Designing a minibinder for a transposase-like zinc-binding protein

The target is a transposase-like zinc-binding domain-containing protein from uncultured Sneathia sp.

Target sequence: MEEKAIDKYLALNKEDQKSIYDNMLEEYVKKVRVCFFCKSRKIKKNGKQYNIQRFICLKCSKTFAVSTLPPQNKLKKYISLYIKEYDIKKISDILNVSPKQQFQWRTKFIDEINKIYEN

Starting binder sequence: MSVTLNKKQADKLIKKAKEYAESVDMDSLIIFIPGDPNDPLVELTLEFDEKYEKEFKKIIDYIKNQ

This is the structural model for those sequences.
Amino acid sequence: MEEKAIDKYLALNKEDQKSIYDNMLEEYVKKVRVCFFCKSRKIKKNGKQYNIQRFICLKCSKTFAVSTLPPQNKLKKYISLYIKEYDIKKISDILNVSPKQQFQWRTKFIDEINKIYEN
Amino acid sequence: MSVTLNKKQADKLIKKAKEYAESVDMDSLIIFIPGDPNDPLVELTLEFDEKYEKEFKKIIDYIKNQ
Repeated sequence: MEEKAIDKYLALNKEDQKSIYDNMLEEYVKKVRVCFFCKSRKIKKNGKQYNIQRFICLKCSKTFAVSTLPPQNKLKKYISLYIKEYDIKKISDILNVSPKQQFQWRTKFIDEINKIYEN
Repeated sequence: MSVTLNKKQADKLIKKAKEYAESVDMDSLIIFIPGDPNDPLVELTLEFDEKYEKEFKKIIDYIKNQ
């Protein structure tokens, strides 16, 4: 199953490979898209300030901005090692990333690959 | 960690905080700006692993002393 997913990934063009990476990063952005004040997820974009997206909360009507820096470098390095078929222990030694985090990334990576092929 | 800065200092803090986070391959950095965008003073709330707190304080002190 994992070996099949890697072959599927390597057969994709660069644009599709990039979209998988971008979608995995977007999950981090979604986690922080909550109202600073009441924690509601019912927020909408409300302009920008300093290149940071502002939001308005549809529940409490307050506004705020939020920016996040997801673990871009570790995620890129993880994917590069995983597609070379490094095992969990070796990746842990190289990147100092827990097996739990690796399973979460692997699961999401495989899911994103399969989504492309379902269309 | 919360800090109140003027607009130029806030812009510098956002840039330096992201640069530092990238340099140490930080797992997560979140920056909230809850205040009014027209306010001349900017309140920033930074969320990060507590092991980085000393370095973020140094960055903020550097910015305030410029």

Every structure and binding outcome described here comes from computation rather than experiment.

Q: The starting binder is our parent sequence, and I14 in its first helix rests against target I52. What does the swap I14F do?

A: It is predicted to be neutral, and the parent sequence stays. F14 meets the same I52, while binder K18 and L29 gain contact with target L69, and binder T45 with target F36. The site seems to have room for a ring without needing one.

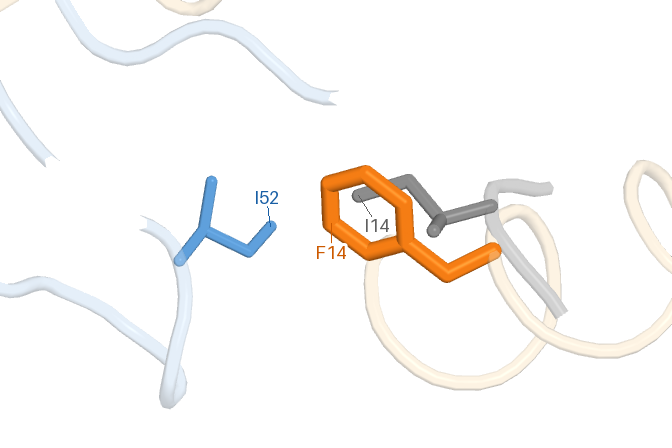
I14F beside target I52, with the old side chain in gray, the new one in orange and the target in blue. Only one of the repeated predictions is pictured each time, with dashes for its possible hydrogen bonds; the text follows the consensus of the predictions, so the two can differ.

Q: Binder D11, in the first helix, grazes target Y50, and binder I30, in the second strand, touches target V32. What about D11E with I30V?

A: Predicted binding is about the same, so neither swap is kept. The longer E11 lies against target Y50, and V30 shifts to target F36. Nearby, binder F32 trades target V66 for F37 and F64, and binder P34 loses target F36. Gains and losses may cancel.

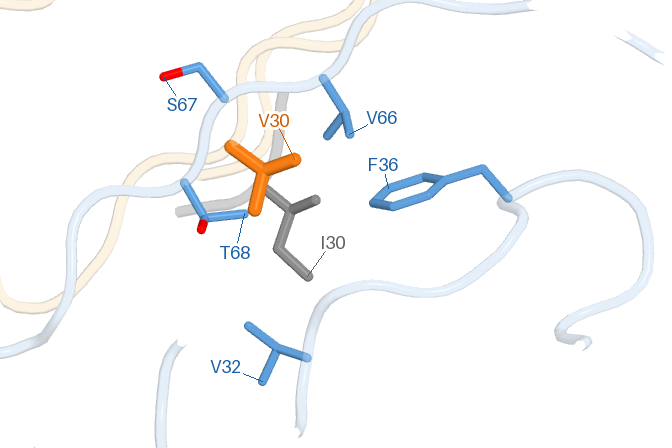
I30V with target V32, F36, V66, S67 and T68.

Q: Binder L29, in the second strand, hydrogen-bonds through its backbone to target T68 and the backbone of L69. How does L29K fare?

A: This mutant is predicted to bind worse and is dropped. It has no reliable placement on the target. Lysine could make the same backbone bonds, so the trouble may be its charge beside the nonpolar target L69.

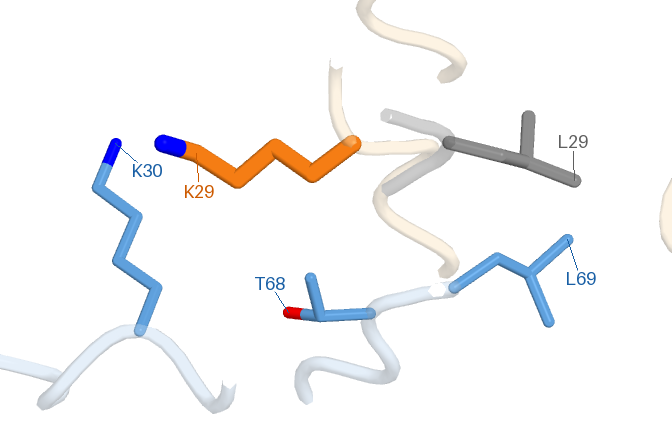
L29K with target K30, T68 and L69.

Q: Binder P34, in the loop after that strand, sits against target F36 and F37. What happens when P34N is combined with L29M, at the position paired with target L69?

A: The pair is computed to be unfavorable and is discarded, with the bound arrangement uncertain. Polar asparagine may suit the aromatic patch poorly, but either swap could be responsible.

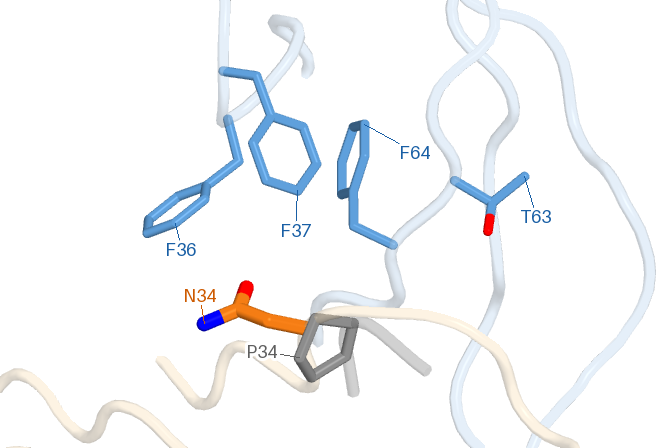
P34N with target F36, F37, T63 and F64.

Q: What if P34E alone replaces the binder proline beside target F36 and F37?

A: The swap is predicted to be harmful, so proline stays. No dependable complex emerges. Proline probably offers a rigid, nonpolar surface to the two rings, which neither glutamate nor asparagine supplies.

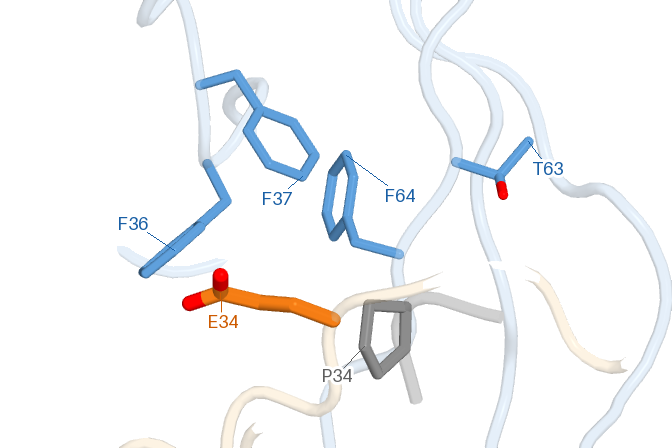
P34E with target F36, F37, T63 and F64.

Q: In the binder's third strand, V42 leans on target Y50. What comes of V42I?

A: It is predicted to be harmless but is not adopted. I42 only brushes target Q49 and Y50, while binder I33 picks up Q49. The extra methyl group apparently finds no space worth filling.

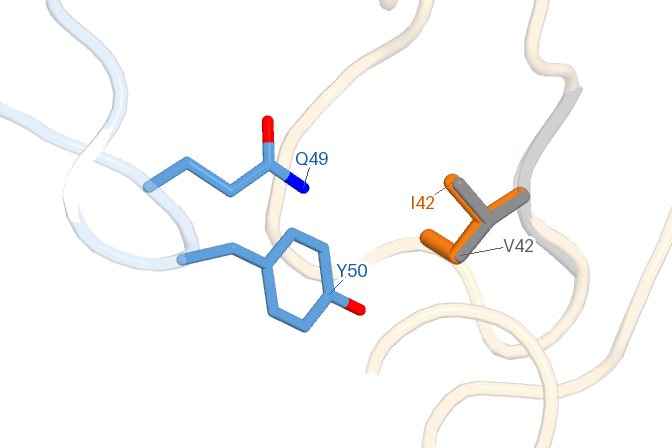
V42I near target Q49 and Y50, with the old binder laid onto the new pose.

Q: Binder S28 skims target L69, and the backbone of binder G35 hydrogen-bonds to target R54. How do the loop swaps S28I and G35M do together?

A: They are predicted to be deleterious and are left behind. The mutant cannot be placed with confidence. Glycine may allow a backbone shape that methionine resists, though the effect of S28I cannot be separated out.

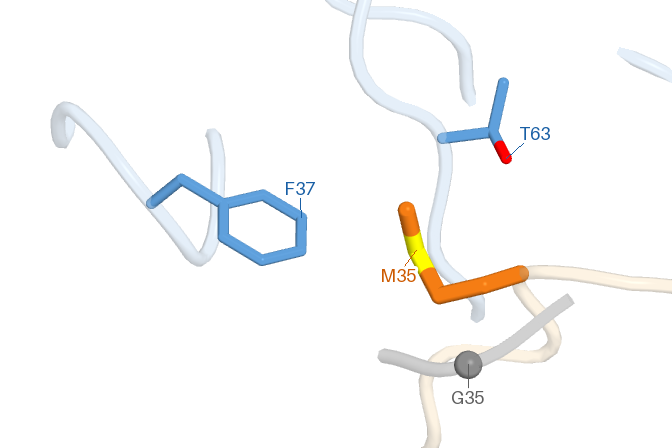
G35M near target F37 and T63, with the mutant laid onto the earlier design's pose.

Q: Back in the binder's second strand, I30 contacts target V32. What does I30Y change?

A: Little changes in predicted binding, and the parent sequence stands. Y30 settles against target K31 and T68, and the salt bridge from binder D27 to target K74 disappears. New ring contacts may offset the lost ones.

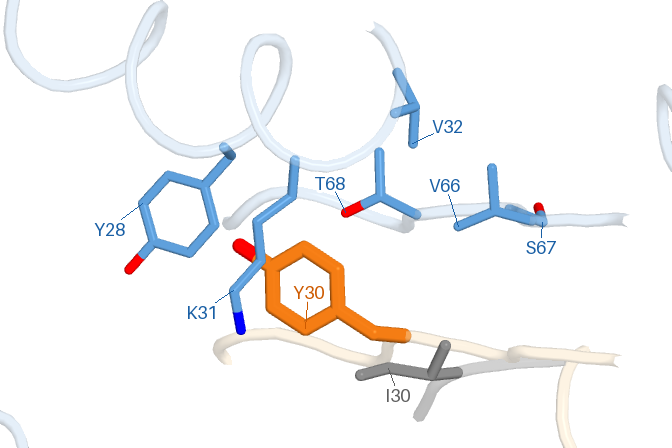
I30Y among target Y28, K31, V32, V66, S67 and T68.

Q: In the same strand, binder F32 lies against target F36 and V66, and binder I33 pairs backbones with target A65. What is the effect of F32Y plus I33L?

A: This mutant is predicted to bind better and becomes the parent sequence. Y32 keeps the same partners. L33 retains the backbone pairing, nestles against target Q49 and A65, and adds a backbone hydrogen bond to target R54. Leucine branches farther from the backbone than isoleucine and may fit more closely, but neither swap is tested alone.

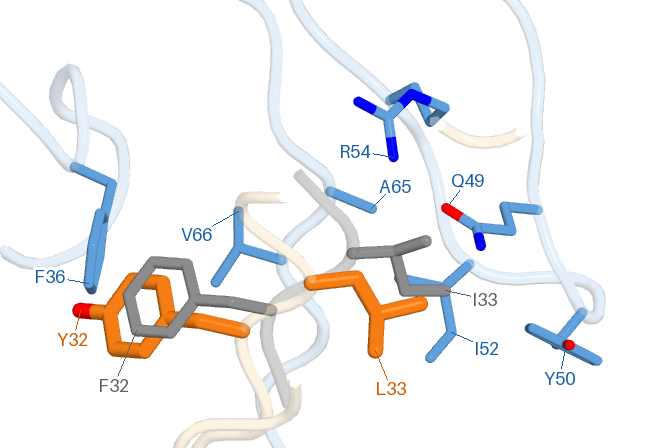
F32Y and I33L with target F36, Q49, R54, A65 and V66.

Q: Binder I31 pairs its backbone with target S67, next to binder Y32 on target F36 and V66. What follows from I31D with Y32F?

A: The combination is predicted to bind far worse and is rejected, leaving no trustworthy structure to inspect. Y32F merely restores the starting residue, so I31D is the likelier cause. Aspartate is charged and forms strands poorly.

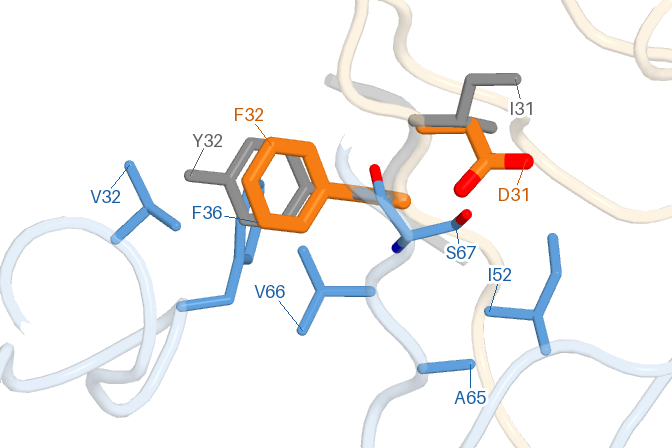
I31D and Y32F near target F36, I52, V66 and S67, with the mutant laid onto the earlier design's pose.

Q: Binder T45, in the third strand, now touches target F36. What about T45V together with I31M, opposite target S67?

A: These swaps are computed to be strongly unfavorable, and neither is kept. How the mutant would sit is unclear. Both mutants lacking I31 fare badly, suggesting that its branched side chain supports the strand, although each carries a second swap.

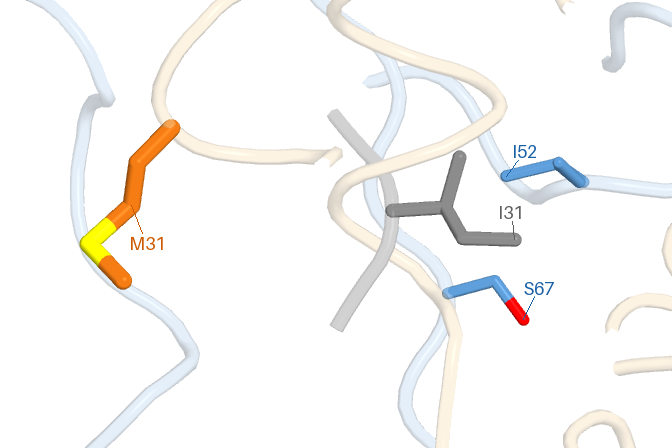
I31M near target I52 and S67, with the mutant laid onto the earlier design's pose.

Q: From the binder's first helix, K18 hydrogen-bonds to target S67. How does K18L fare?

A: The swap is predicted to be neutral, and lysine stays. Leucine cannot make that side-chain bond and only grazes target L69. Meanwhile, binder L29 recovers a backbone bond to target T68 that the current parent sequence lacks. The lysine's bond appears dispensable.

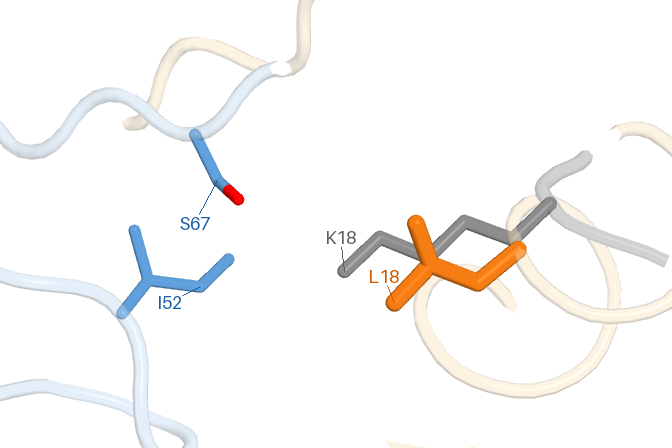
K18L with target I52 and S67.

Q: Binder L29 pairs with the backbone of target L69, while binder D49, in a loop, has no lasting target contact. What do L29T and D49Q do?

A: The mutant is predicted to bind much worse and is set aside, with no well-defined complex. D49Q may contribute, but every replacement of L29 so far accompanies a setback. Leucine's size and nonpolar shape may help position the strand.

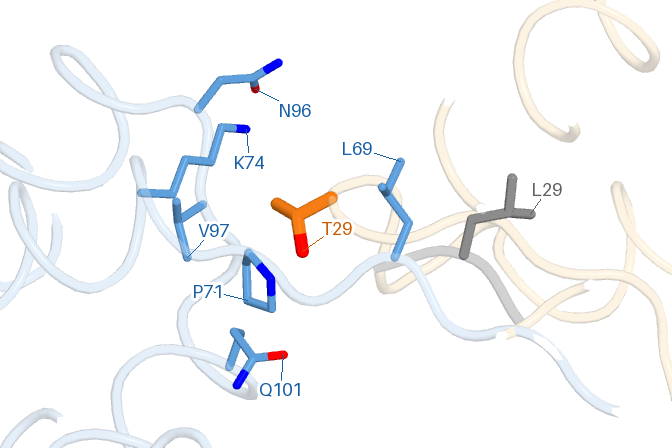
L29T near target L69, P71 and K74, with the mutant laid onto the earlier design's pose.

Q: In the current parent sequence, helix residue D11 rests on target Y50. What does D11E do by itself?

A: It is predicted to be beneficial and joins the parent sequence. E11 still contacts Y50, and binder L29 regains its backbone bond to target T68. Glutamate keeps the charge, and its extra length may fit the ring better. The earlier neutral result could reflect the accompanying I30V or the absence of Y32 and L33.

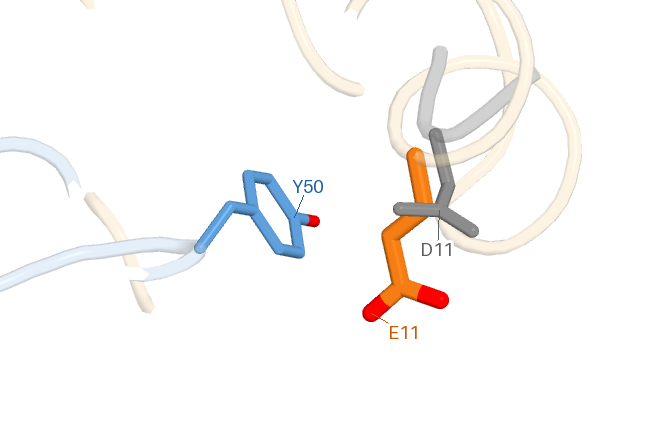
D11E beside target Y50.

Q: Binder K18 bonds to target S67, and binder Y32 meets target F36 and V66. What happens with K18F and Y32W?

A: Together they are predicted to be harmless, but they are not carried forward. F18 gives up the hydrogen bond and spreads over target S67, T68 and L69, while W32 adds target F64. The broader contact does not explain why there is no gain.

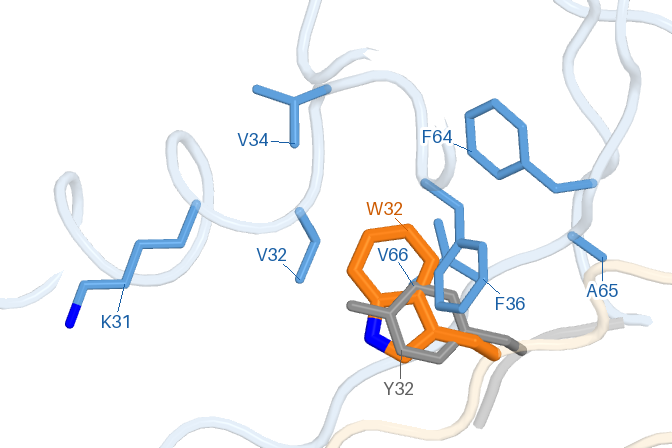
Y32W among target V32, F36, F64 and V66.

Q: Binder K7, in the first helix, lies along target Y50. What comes of K7R?

A: Computed binding hardly moves, so K7 remains. Arginine only skims Y50, and binder L33 loses its own contact with that ring. These particular contacts seem to matter little.

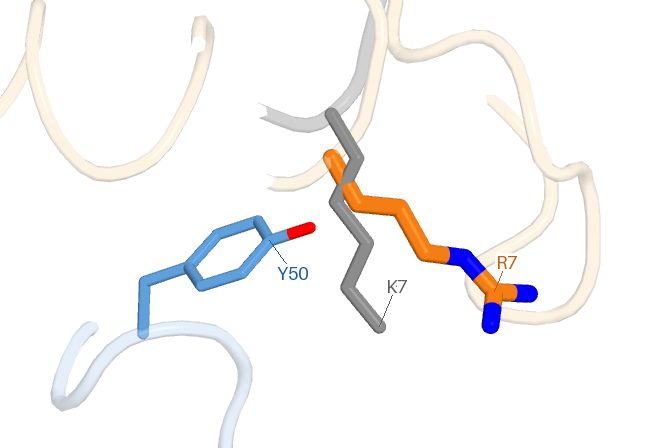
K7R beside target Y50.

Q: Binder S28, in the loop before the second strand, now touches target Y28. How does S28P fare?

A: This swap is predicted to be helpful and enters the parent sequence. P28 stays against target Y28, while binder D25 gains contact with target P71 and hydrogen bonds to the backbone of target Q72 and N73. Binder K18 loses its bond to target S67, and binder D27 its salt bridge to target K74. Proline restricts the backbone and may hold the loop in a shape that presents D25 well.

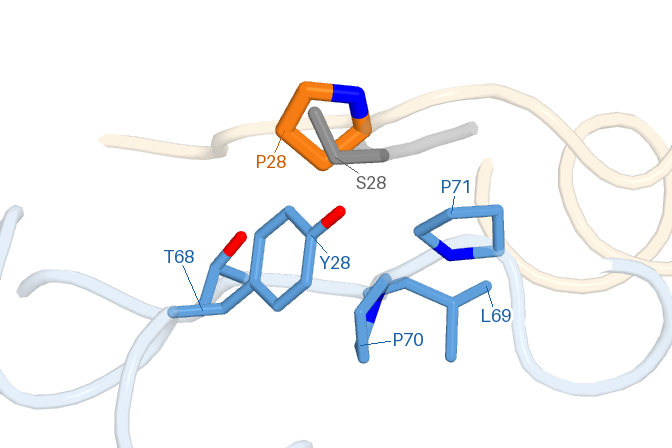
S28P with target Y28, T68, L69, P70 and P71.

The best design overall carries D11E, S28P, F32Y and I33L. It is predicted to bind far better than the starting binder, with a confidently modelled interface.

Final sequence: MSVTLNKKQAEKLIKKAKEYAESVDMDPLIIYLPGDPNDPLVELTLEFDEKYEKEFKKIIDYIKNQ

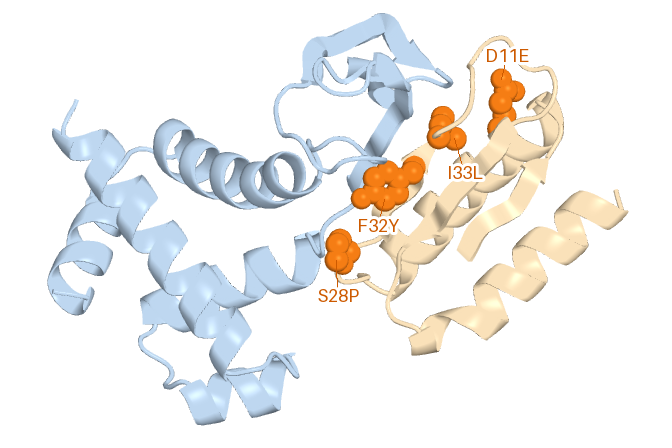
The whole final complex, with the target in pale blue, the binder in pale orange and the side chains that differ from the start as orange spheres.

The predictions favor a binder whose second strand pairs with the target backbone, joining binder L29, I31 and L33 to target L69, S67 and A65. Although these are backbone bonds, the side chains appear to matter: leucine is favored at 29, isoleucine at 31, and Y32 together with L33. Binder positions 30 and 32 accept some variety among nonpolar and aromatic side chains, with a ring at 32 covering target F36 and V66.

Around that strand, the predictions favor proline at binder position 28 against target Y28, and at 34 against target F36 and F37. Binder D25 bonds to the target backbone from Q72 to K74, binder G35 to target R54, and a glutamate at binder position 11 suits target Y50. The alternatives tried at binder positions 7, 14, 18 and 42 bring no predicted gain. The clearest things to avoid are lysine at 29 and glutamate at 34. The paired swaps also counsel against other replacements at those positions, and against giving up binder I31 or G35.